Mutations in a nanobody directed at a halobacterial output domain

The target was a halobacterial output domain-containing protein from an unclassified Halorubrum.

Target sequence: MTGSPDASERYDWDEVSPSVAVIETVASIDERSVTALPPLSRSVDPDALDELVRSGATTTAPTTAIDRIVVSFRYARYEVVVTGSGTVTVDEARA

Starting nanobody, numbered sequentially along the chain: EVQLVESGGGLVQAGGSLRLSCVASGIINDNTFLAWYRQPPGNERDWVATILRSEIAYADSVKGRFTVSRDNAKNTLYLQMNSLEPEDTATYYCWDYLRGIWGQGTLVTVSS

The predicted pose of the binder on its target:
Amino acid sequence: MTGSPDASERYDWDEVSPSVAVIETVASIDERSVTALPPLSRSVDPDALDELVRSGATTTAPTTAIDRIVVSFRYARYEVVVTGSGTVTVDEARA
Amino acid sequence: EVQLVESGGGLVQAGGSLRLSCVASGIINDNTFLAWYRQPPGNERDWVATILRSEIAYADSVKGRFTVSRDNAKNTLYLQMNSLEPEDTATYYCWDYLRGIWGQGTLVTVSS
């Protein structure tokens, strides 16, 4: 897939948890109130997501392996990709 | 184990004020998507207010009377309730949208 995602945002995992970042990125393109979205836990364990993604971000050793943490999942009608480097991308899932 | 604990409920006269607290145990500070709900006796839970980081929304029935705030250093969500009326009588719950977790609730009784 070479097209642009519907939303793409960069976060600092020391300041924002990945789970909250997912909600904020989805909310940026979903015109409904954020309270209309289902709990993230229906799609992925938010604590596990935070721990996994942040583990890659907290490694200070200069290795290319840590840049490779990528988590993808479906949330509501969206496909979400979160990286250890701080990127959240969101696309509408195909019907 | 993750928990939300509400406090600050009690008996108050109509027109009075109360401040509720919701303390998140072992969860988070500014990294939650939290809300206040209330359940009047014999009724369903009703949404009151929501905070996502800096964005706050209120139910129409409480706008201008209730204020939500969060103290990230204390892992605490607050609900300041002013100009209370008997119809505000309910058990008030804190809700974590990310994890789908409710607190135990704190009872607010507003007498006329």
């Amino acid at each position: 897939m070479t097209g642009s995602p519907d939303a793409s945002e960069r976060y600092d995992w020391d300041e924002v948890s990945p789970s909250v970042a997912v909600i904020e990125t989805v909310a940026s393109i979903d015109e409904r109130s954020v309270t209309a979205l289902p709990p993230l836990s229906r799609s992925v364990d938010p604590d596990a997501l935070d721990e996994l993604v942040r583990s890659g971000a907290t490694t200070t050793a200069p290795t290319t392996a840590i840049d490779r943490i990528v988590v993808s999942f479906r949330y509501a009608r969206y496909e979400v990709v979160v990286t250890g480097s701080g990127t959240v991308t969101v696309d509408e899932a195909r019907a | 184990e993750v928990q939300l604990v509400e406090s600050g409920g009690g008996l108050v006269q109509a027109g009075g004020s109360l401040r509720l607290s919701c303390v998140a145990s072992g969860i988070i500070n500014d990294n939650t998507f939290l809300a206040w709900y209330r359940q009047p006796p014999g009724n369903e839970r009703d949404w009151v207010a929501t905070i996502l980081r800096s964005e706050i929304a209120y139910a129409d029935s409480v706008k201008g009377r209730f204020t939500v705030s969060r103290d990230n250093a204390k892992n605490t969500l607050y609900l300041q309730m002013n100009s209370l009326e008997p119809e505000d009588t309910a058990t008030y719950y804190c809700w974590d949208y990310l994890r789908g977790i409710w607190g135990q609730g704190t009872l607010v009784t507003v007498s006329s």

The complexes described here were modeled, and every binding outcome was a prediction drawn from them rather than a measurement.

The first mutant changed isoleucine 28 to leucine, phenylalanine 33 to valine and tryptophan 95 to leucine in the binder, which was expected to raise affinity for the target. In CDR1, Phe33 had rested against target Ile23 and Val34, and the smaller valine kept only Ile23. Position 28 made no lasting contact in either form, and Leu95 in CDR3 gave up a glancing touch on target Pro39. Binder Asn31 let go of target Val16 and Ser17, while in CDR2 Leu52 reached target Ala27 and Arg53 gained a backbone hydrogen bond to target Glu24. Less bulk may have let CDR2 settle closer, although no single mutation could be credited. This mutant became the parent sequence.

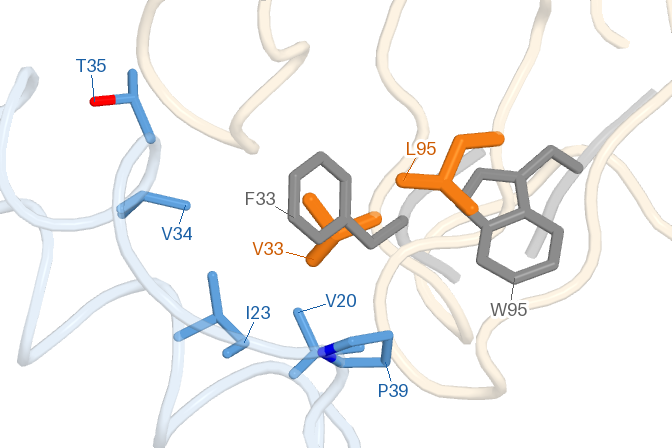
Phenylalanine 33 to valine and tryptophan 95 to leucine near target Ile23, Val34 and Pro39, with old side chains gray, new ones orange and target residues blue. The close-ups each come from a single predicted structure, whose polar contacts are dashed; some don't hold up in repeat predictions, and the text doesn't count them.

The mutant combining leucine 52 to arginine, arginine 53 to tyrosine and arginine 99 to glutamine was predicted to be a worse binder than the parent sequence. Arg52 formed salt bridges with target Glu24 and Glu31 but lost the packing against Ala27, and Tyr53 no longer reached target Val20. In CDR3, Gln99 reduced a salt bridge with target Asp47 to a hydrogen bond. The new ion pairs apparently did not repay these losses, and the mutations were dropped.

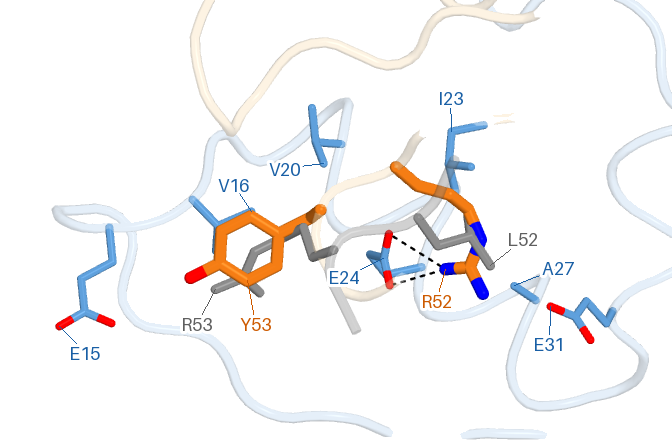
Arginine 53 to tyrosine and leucine 52 to arginine, with target Val20, Glu24, Ala27 and Glu31.

With threonine 32 to arginine, valine 33 to phenylalanine and leucine 52 to phenylalanine, the modeled affinity seemed far lower than that of the parent sequence. The original residues had lain beside one target helix, with Thr32 grazing its Val20, Val33 against its Ile23 and Leu52 against its Glu24 and Ala27. Larger side chains may have crowded this helix, but the mutant could not be placed reliably enough to tell.

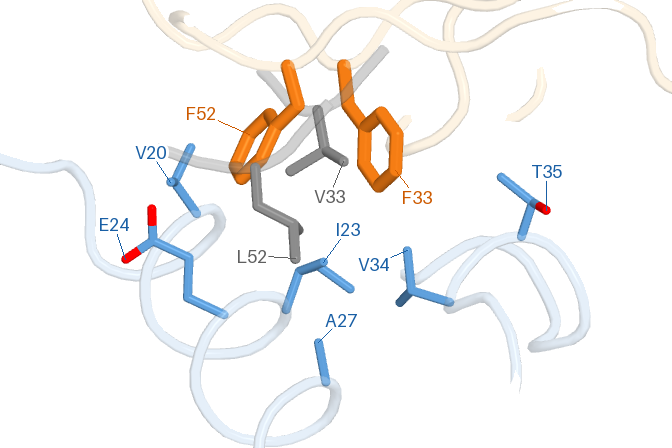
Valine 33 to phenylalanine and leucine 52 to phenylalanine, with target Ile23, Glu24, Ala27 and Val34.

When leucine 52 to tryptophan, glutamate 55 to histidine and isoleucine 56 to tyrosine were introduced into CDR2, predicted affinity fell. Trp52 kept the leucine's partners and added target Val34. His55 hydrogen-bonded to target Glu24, replacing a glutamate that had sat near the like charge of target Glu31, and Tyr56 brushed that same Glu31. Binder Arg53 exchanged its backbone hydrogen bond to Glu24 for a salt bridge, and binder Tyr97 left target Leu37. The contacts did not clearly explain the decline.

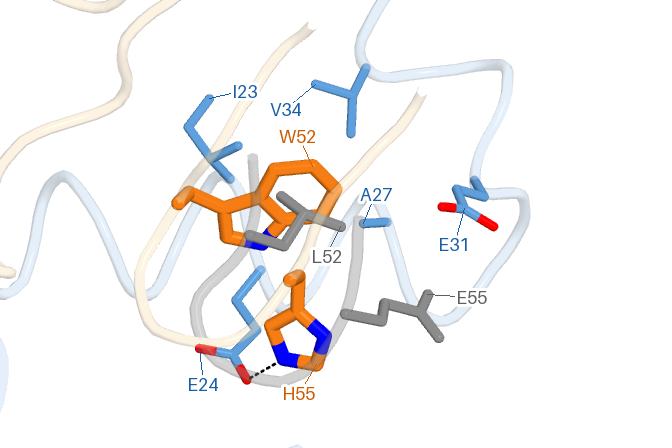
Leucine 52 to tryptophan and glutamate 55 to histidine, with target Glu24, Ala27, Glu31 and Val34.

The binder carrying leucine 98 to glutamate was predicted to underperform the parent sequence by a wide margin. Leu98 in CDR3 had nestled among target Ser19, Ile23, Leu40 and Pro46, while its backbone hydrogen-bonded to those of Leu40 and Ser41. With glutamate, no dependable complex emerged. A carboxylate is costly to strip of water, and this largely nonpolar site probably offered little in return.

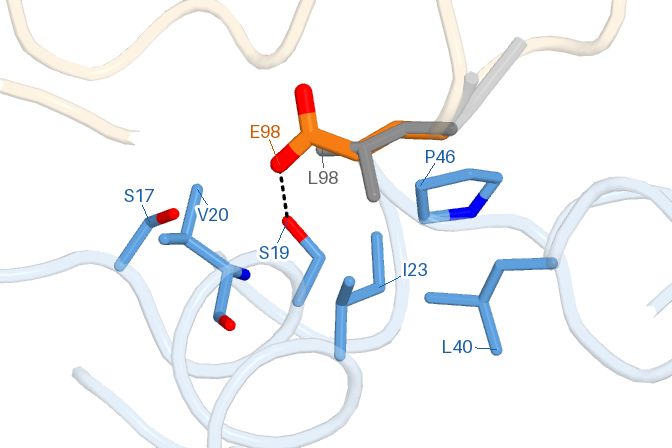
Leucine 98 to glutamate, with target Ser19, Ile23, Leu40 and Pro46.

As a result of leucine 52 to valine and leucine 98 to asparagine, much of the computed affinity was lost. The binding geometry became uncertain. Valine shortened the side chain that had reached target Glu24 and Ala27, and asparagine put a polar amide where leucine had met target Ile23, Leu40 and Pro46. Either change could have been responsible.

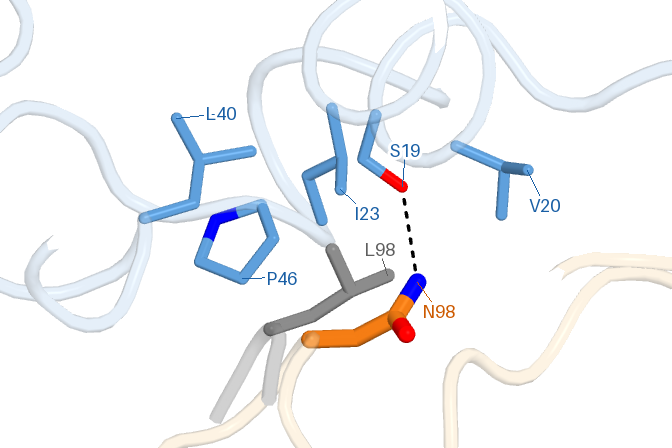
Leucine 98 to asparagine, with target Ser19, Ile23, Leu40 and Pro46.

Isoleucine 56 to valine together with glycine 100 to alanine was expected to lower affinity. Neither residue at binder position 56 engaged the target consistently. In CDR3, Gly100 had only skimmed target Pro39 and Ser41, whereas the alanine methyl pressed against Pro39. Across the interface, binder Leu52 lost target Ala27, and binder Arg53 traded its backbone hydrogen bond to target Glu24 for a salt bridge. This suggested that even small changes could alter how the binder was seated.

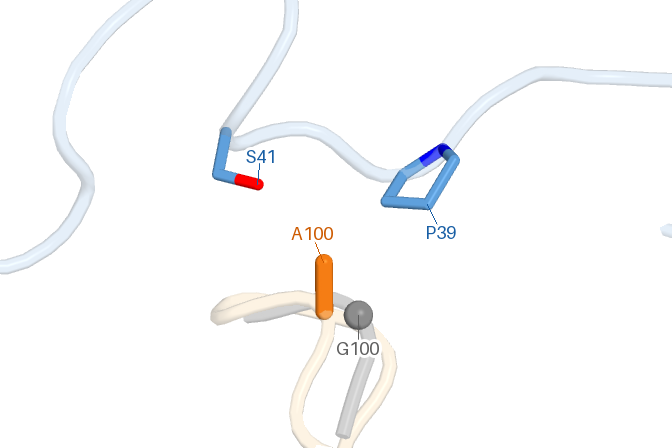
Glycine 100 to alanine, with target Pro39 and Ser41.

The mutant pairing valine 33 to phenylalanine with leucine 52 to phenylalanine was, by prediction, a far worse binder than the parent sequence. It had no well-defined position on the target, so the earlier failure of this pair had not required Arg32. Two aromatic rings were probably more than the surface around target Ile23, Glu24 and Ala27 could accommodate, though their separate effects remained unresolved.

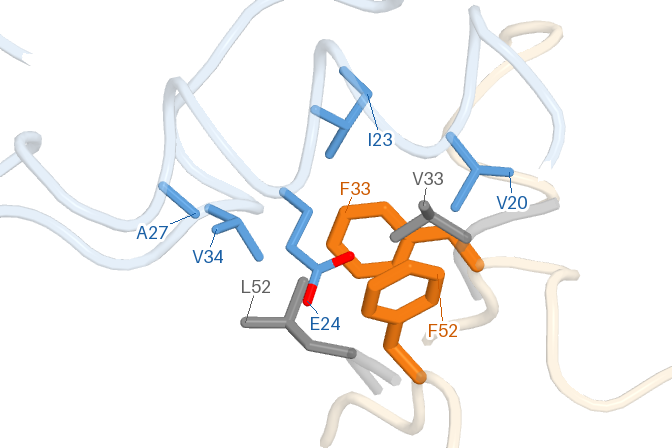
Leucine 52 to phenylalanine and valine 33 to phenylalanine, with target Ile23, Glu24, Ala27 and Val34.

For leucine 52 to threonine alone, the computed affinity appeared much lower than that of the parent sequence. This one mutation was enough to leave the complex without a credible arrangement. Threonine is shorter and more polar than leucine and branches close to the backbone, so it presumably could not cover target Ala27 and the methylene groups of Glu24. The first mutant remained the parent sequence.

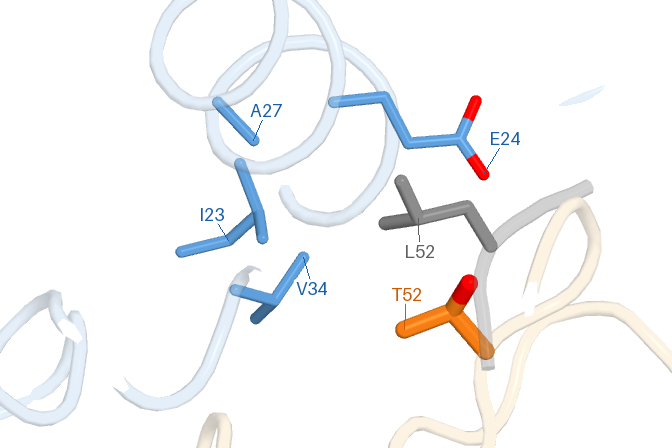
Leucine 52 to threonine, with target Ile23, Glu24, Ala27 and Val34.

With glutamate 55 to tyrosine and tyrosine 97 to phenylalanine introduced, predicted affinity rose. Binder Glu55 had held a negative charge close to target Glu31, whereas the neutral Tyr55 lay against that residue and hydrogen-bonded to the backbone of target Ala27. In CDR3, Phe97 gave up the tyrosine's hydrogen bonds to the target backbone at Val34 and Leu37, along with its packing on Val34. It stayed against target Ile23 and Leu37 and gained a main-chain hydrogen bond with Leu40. Relief of repulsion and the new backbone pairing were both plausible causes, and both mutations passed into the parent sequence.

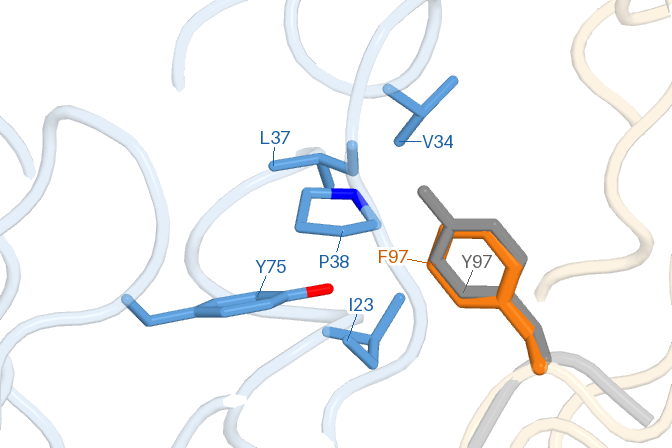
Tyrosine 97 to phenylalanine, with target Ile23, Val34 and Leu37.

The binder carrying valine 33 to phenylalanine and tyrosine 55 to aspartate fell far short of the new parent sequence in modeled binding. Phe33 touched target Ile23 and Val34 in place of Val20 and Ile23. Asp55 lost the tyrosine's contacts and brought a negative charge near target Glu24. Binder Asn31 regained target Val16 and Ser17, but Leu52 left target Ala27, Arg53 lost its backbone hydrogen bond and Phe97 came away from target Ile23. Crowding and repulsion may both have contributed.

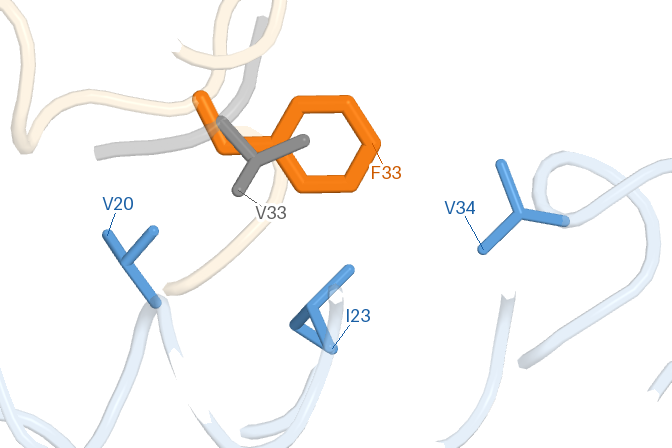
Valine 33 to phenylalanine, with target Val20, Ile23 and Val34.

As a result of phenylalanine 97 to asparagine, predicted affinity was gained. The ring's packing against target Ile23 and Leu37 disappeared, but Asn97 hydrogen-bonded to the backbone of Leu37 and preserved the main-chain bond with Leu40. Trp47 in the binder framework also came to rest on target Ala36. Tyrosine at 97 had bonded to Leu37 and phenylalanine to Leu40, and asparagine may have been favored because it did both with less bulk. The mutation was carried into the parent sequence.

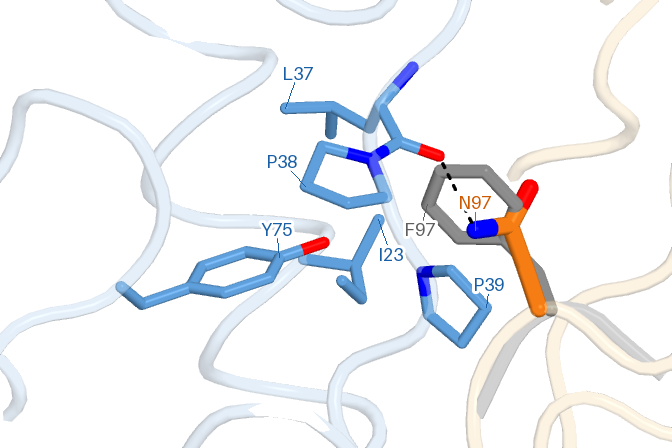
Phenylalanine 97 to asparagine, with target Ile23, Leu37, Pro38 and Pro39.

Threonine 32 to serine, tyrosine 55 to glutamate and asparagine 97 to phenylalanine were together expected to lower affinity sharply. Ser32 grazed target Val20 just as threonine had. Tyr55 had by now only lightly touched target Ala27, Asp30 and Glu31, and glutamate found no stable partner in that acidic neighborhood. Phe97 recovered its packing but gave up the hydrogen bond to target Leu37, and binder Trp47 lost target Ala36. Undoing the previous gain probably explained part of the drop, and the added charge may have deepened it.

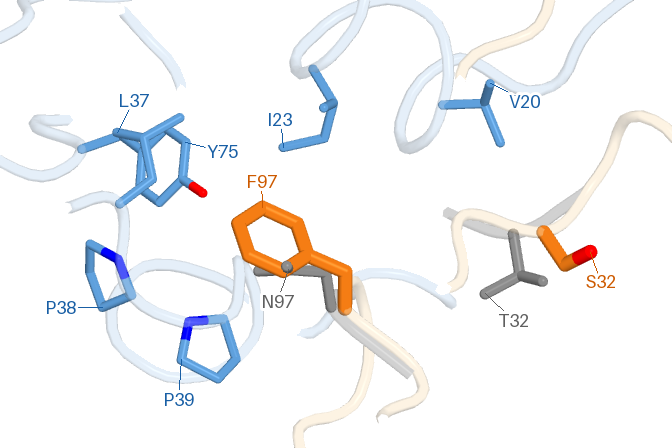
Asparagine 97 to phenylalanine and threonine 32 to serine, with target Val20, Ile23 and Leu37.

Once glycine 100 to threonine was introduced, computed affinity fell steeply. Thr100 packed against target Pro39 and hydrogen-bonded to Ser41, while binder Ala57 and Leu95 picked up target Val34 and Pro39, respectively. However, the backbone hydrogen bonds from binder Leu98 to target Leu40 and from binder Arg99 to target Ser41 were broken. Those bonds seemingly mattered more than the added contacts. Taken with the alanine mutant, this suggested that the loop depended on the small size or flexibility of glycine.

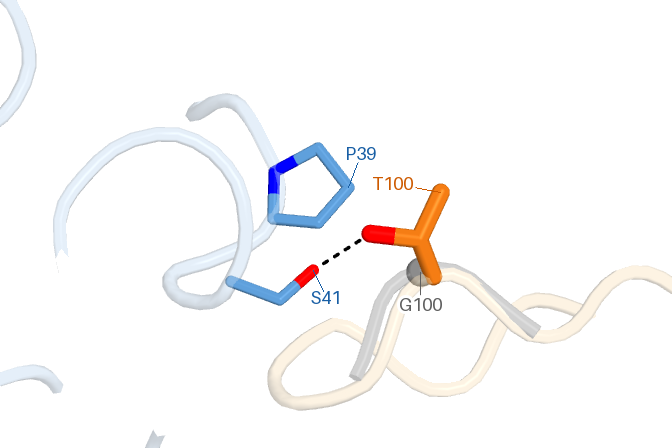
Glycine 100 to threonine, with target Pro39 and Ser41.

The mutant with leucine 52 to serine and leucine 98 to phenylalanine was predicted to be a much poorer binder than the parent sequence. No trustworthy complex was obtained. Serine removed most of the side chain that had covered target Glu24 and Ala27, and phenylalanine presented a rigid ring to the site between target Ile23, Leu40 and Pro46. Because a small polar residue at 52 had already been damaging alone, the ring could not be judged separately.

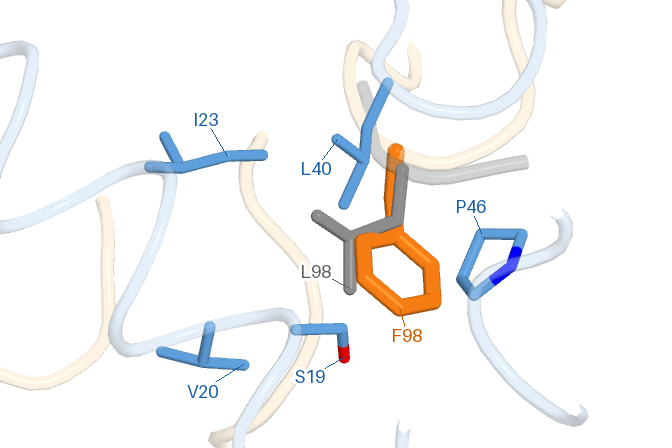
Leucine 98 to phenylalanine, with target Ser19, Ile23, Leu40 and Pro46.

For leucine 98 to histidine, modeled affinity appeared far below that of the parent sequence. The binder again lacked a convincing placement. Histidine is mostly uncharged near neutral pH, so charge was unlikely to be the only obstacle at this position. Its flat, polar ring was probably a poor substitute for an aliphatic side chain among target Ile23, Leu40 and Pro46.

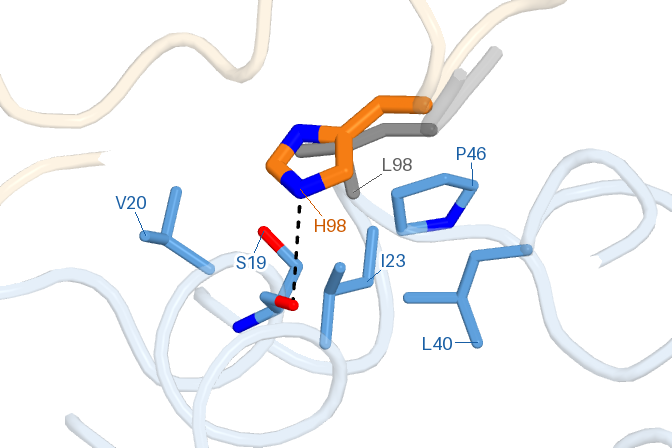
Leucine 98 to histidine, with target Ser19, Ile23, Leu40 and Pro46.

The binder carrying asparagine 31 to leucine, valine 33 to tyrosine and arginine 53 to asparagine greatly underperformed the parent sequence in predicted binding. Leu31 lost faint contacts with target Ser17 and Val20. Tyr33 left target Val20 for Val34, bonding to its backbone, and Asn53 hydrogen-bonded to target Glu24 without the arginine's packing there or on Val16. The whole binder shifted, moving its Leu52 from target Glu24 and Ala27 onto Ile23 and drawing its Trp47 off target Ala36. The ring at 33 was a likely contributor, though it was not tested alone.

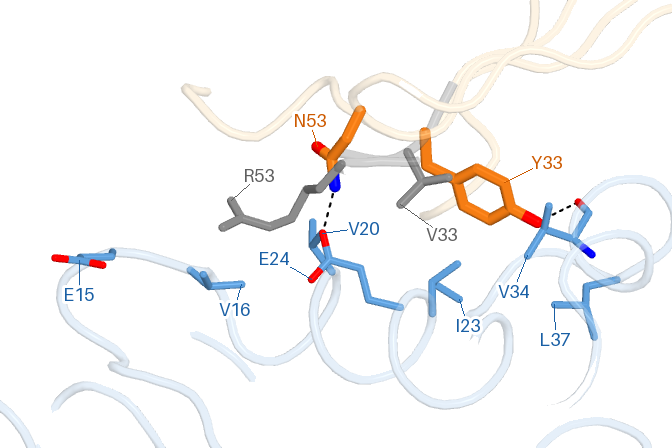
Valine 33 to tyrosine and arginine 53 to asparagine, with target Val16, Val20, Ile23, Glu24 and Val34.

The best design overall was therefore the parent sequence established by phenylalanine 97 to asparagine. It differed from the starting nanobody in carrying Leu28, Val33, Tyr55, Leu95 and Asn97, its interface was modeled with confidence, and it was predicted to bind far better.

Final sequence: EVQLVESGGGLVQAGGSLRLSCVASGILNDNTVLAWYRQPPGNERDWVATILRSYIAYADSVKGRFTVSRDNAKNTLYLQMNSLEPEDTATYYCLDNLRGIWGQGTLVTVSS

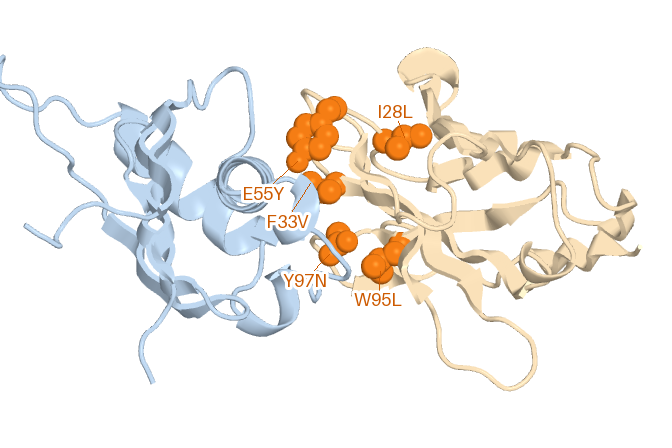
The whole final complex, with the target pale blue, the binder pale orange and the side chains that differ from the start as orange spheres.

The predictions favored a binder whose CDR3 paired its backbone with target Leu40 and Ser41. Within that loop they favored leucine at 98 for the nonpolar site around target Ile23, Leu40 and Pro46, a compact asparagine at 97 for the backbone of target Leu37, and glycine at 100. Binder Arg99 supplied a salt bridge to target Asp47, although its contribution was never isolated. Along the target helix from Val20 to Ala27, the preferred binder residues were a small nonpolar valine at 33, leucine at 52 and a long arginine at 53, with a neutral tyrosine at 55 beside the target's acidic residues.

Single mutations argued against a polar or charged residue at binder position 98, a short polar one at 52 and added bulk at 100. Combined mutations argued, less directly, against aromatic rings at 33 and 52 and negative charge at 55. Additional contacts did not improve predicted binding when they came at the expense of the backbone pairing or the fit against the helix.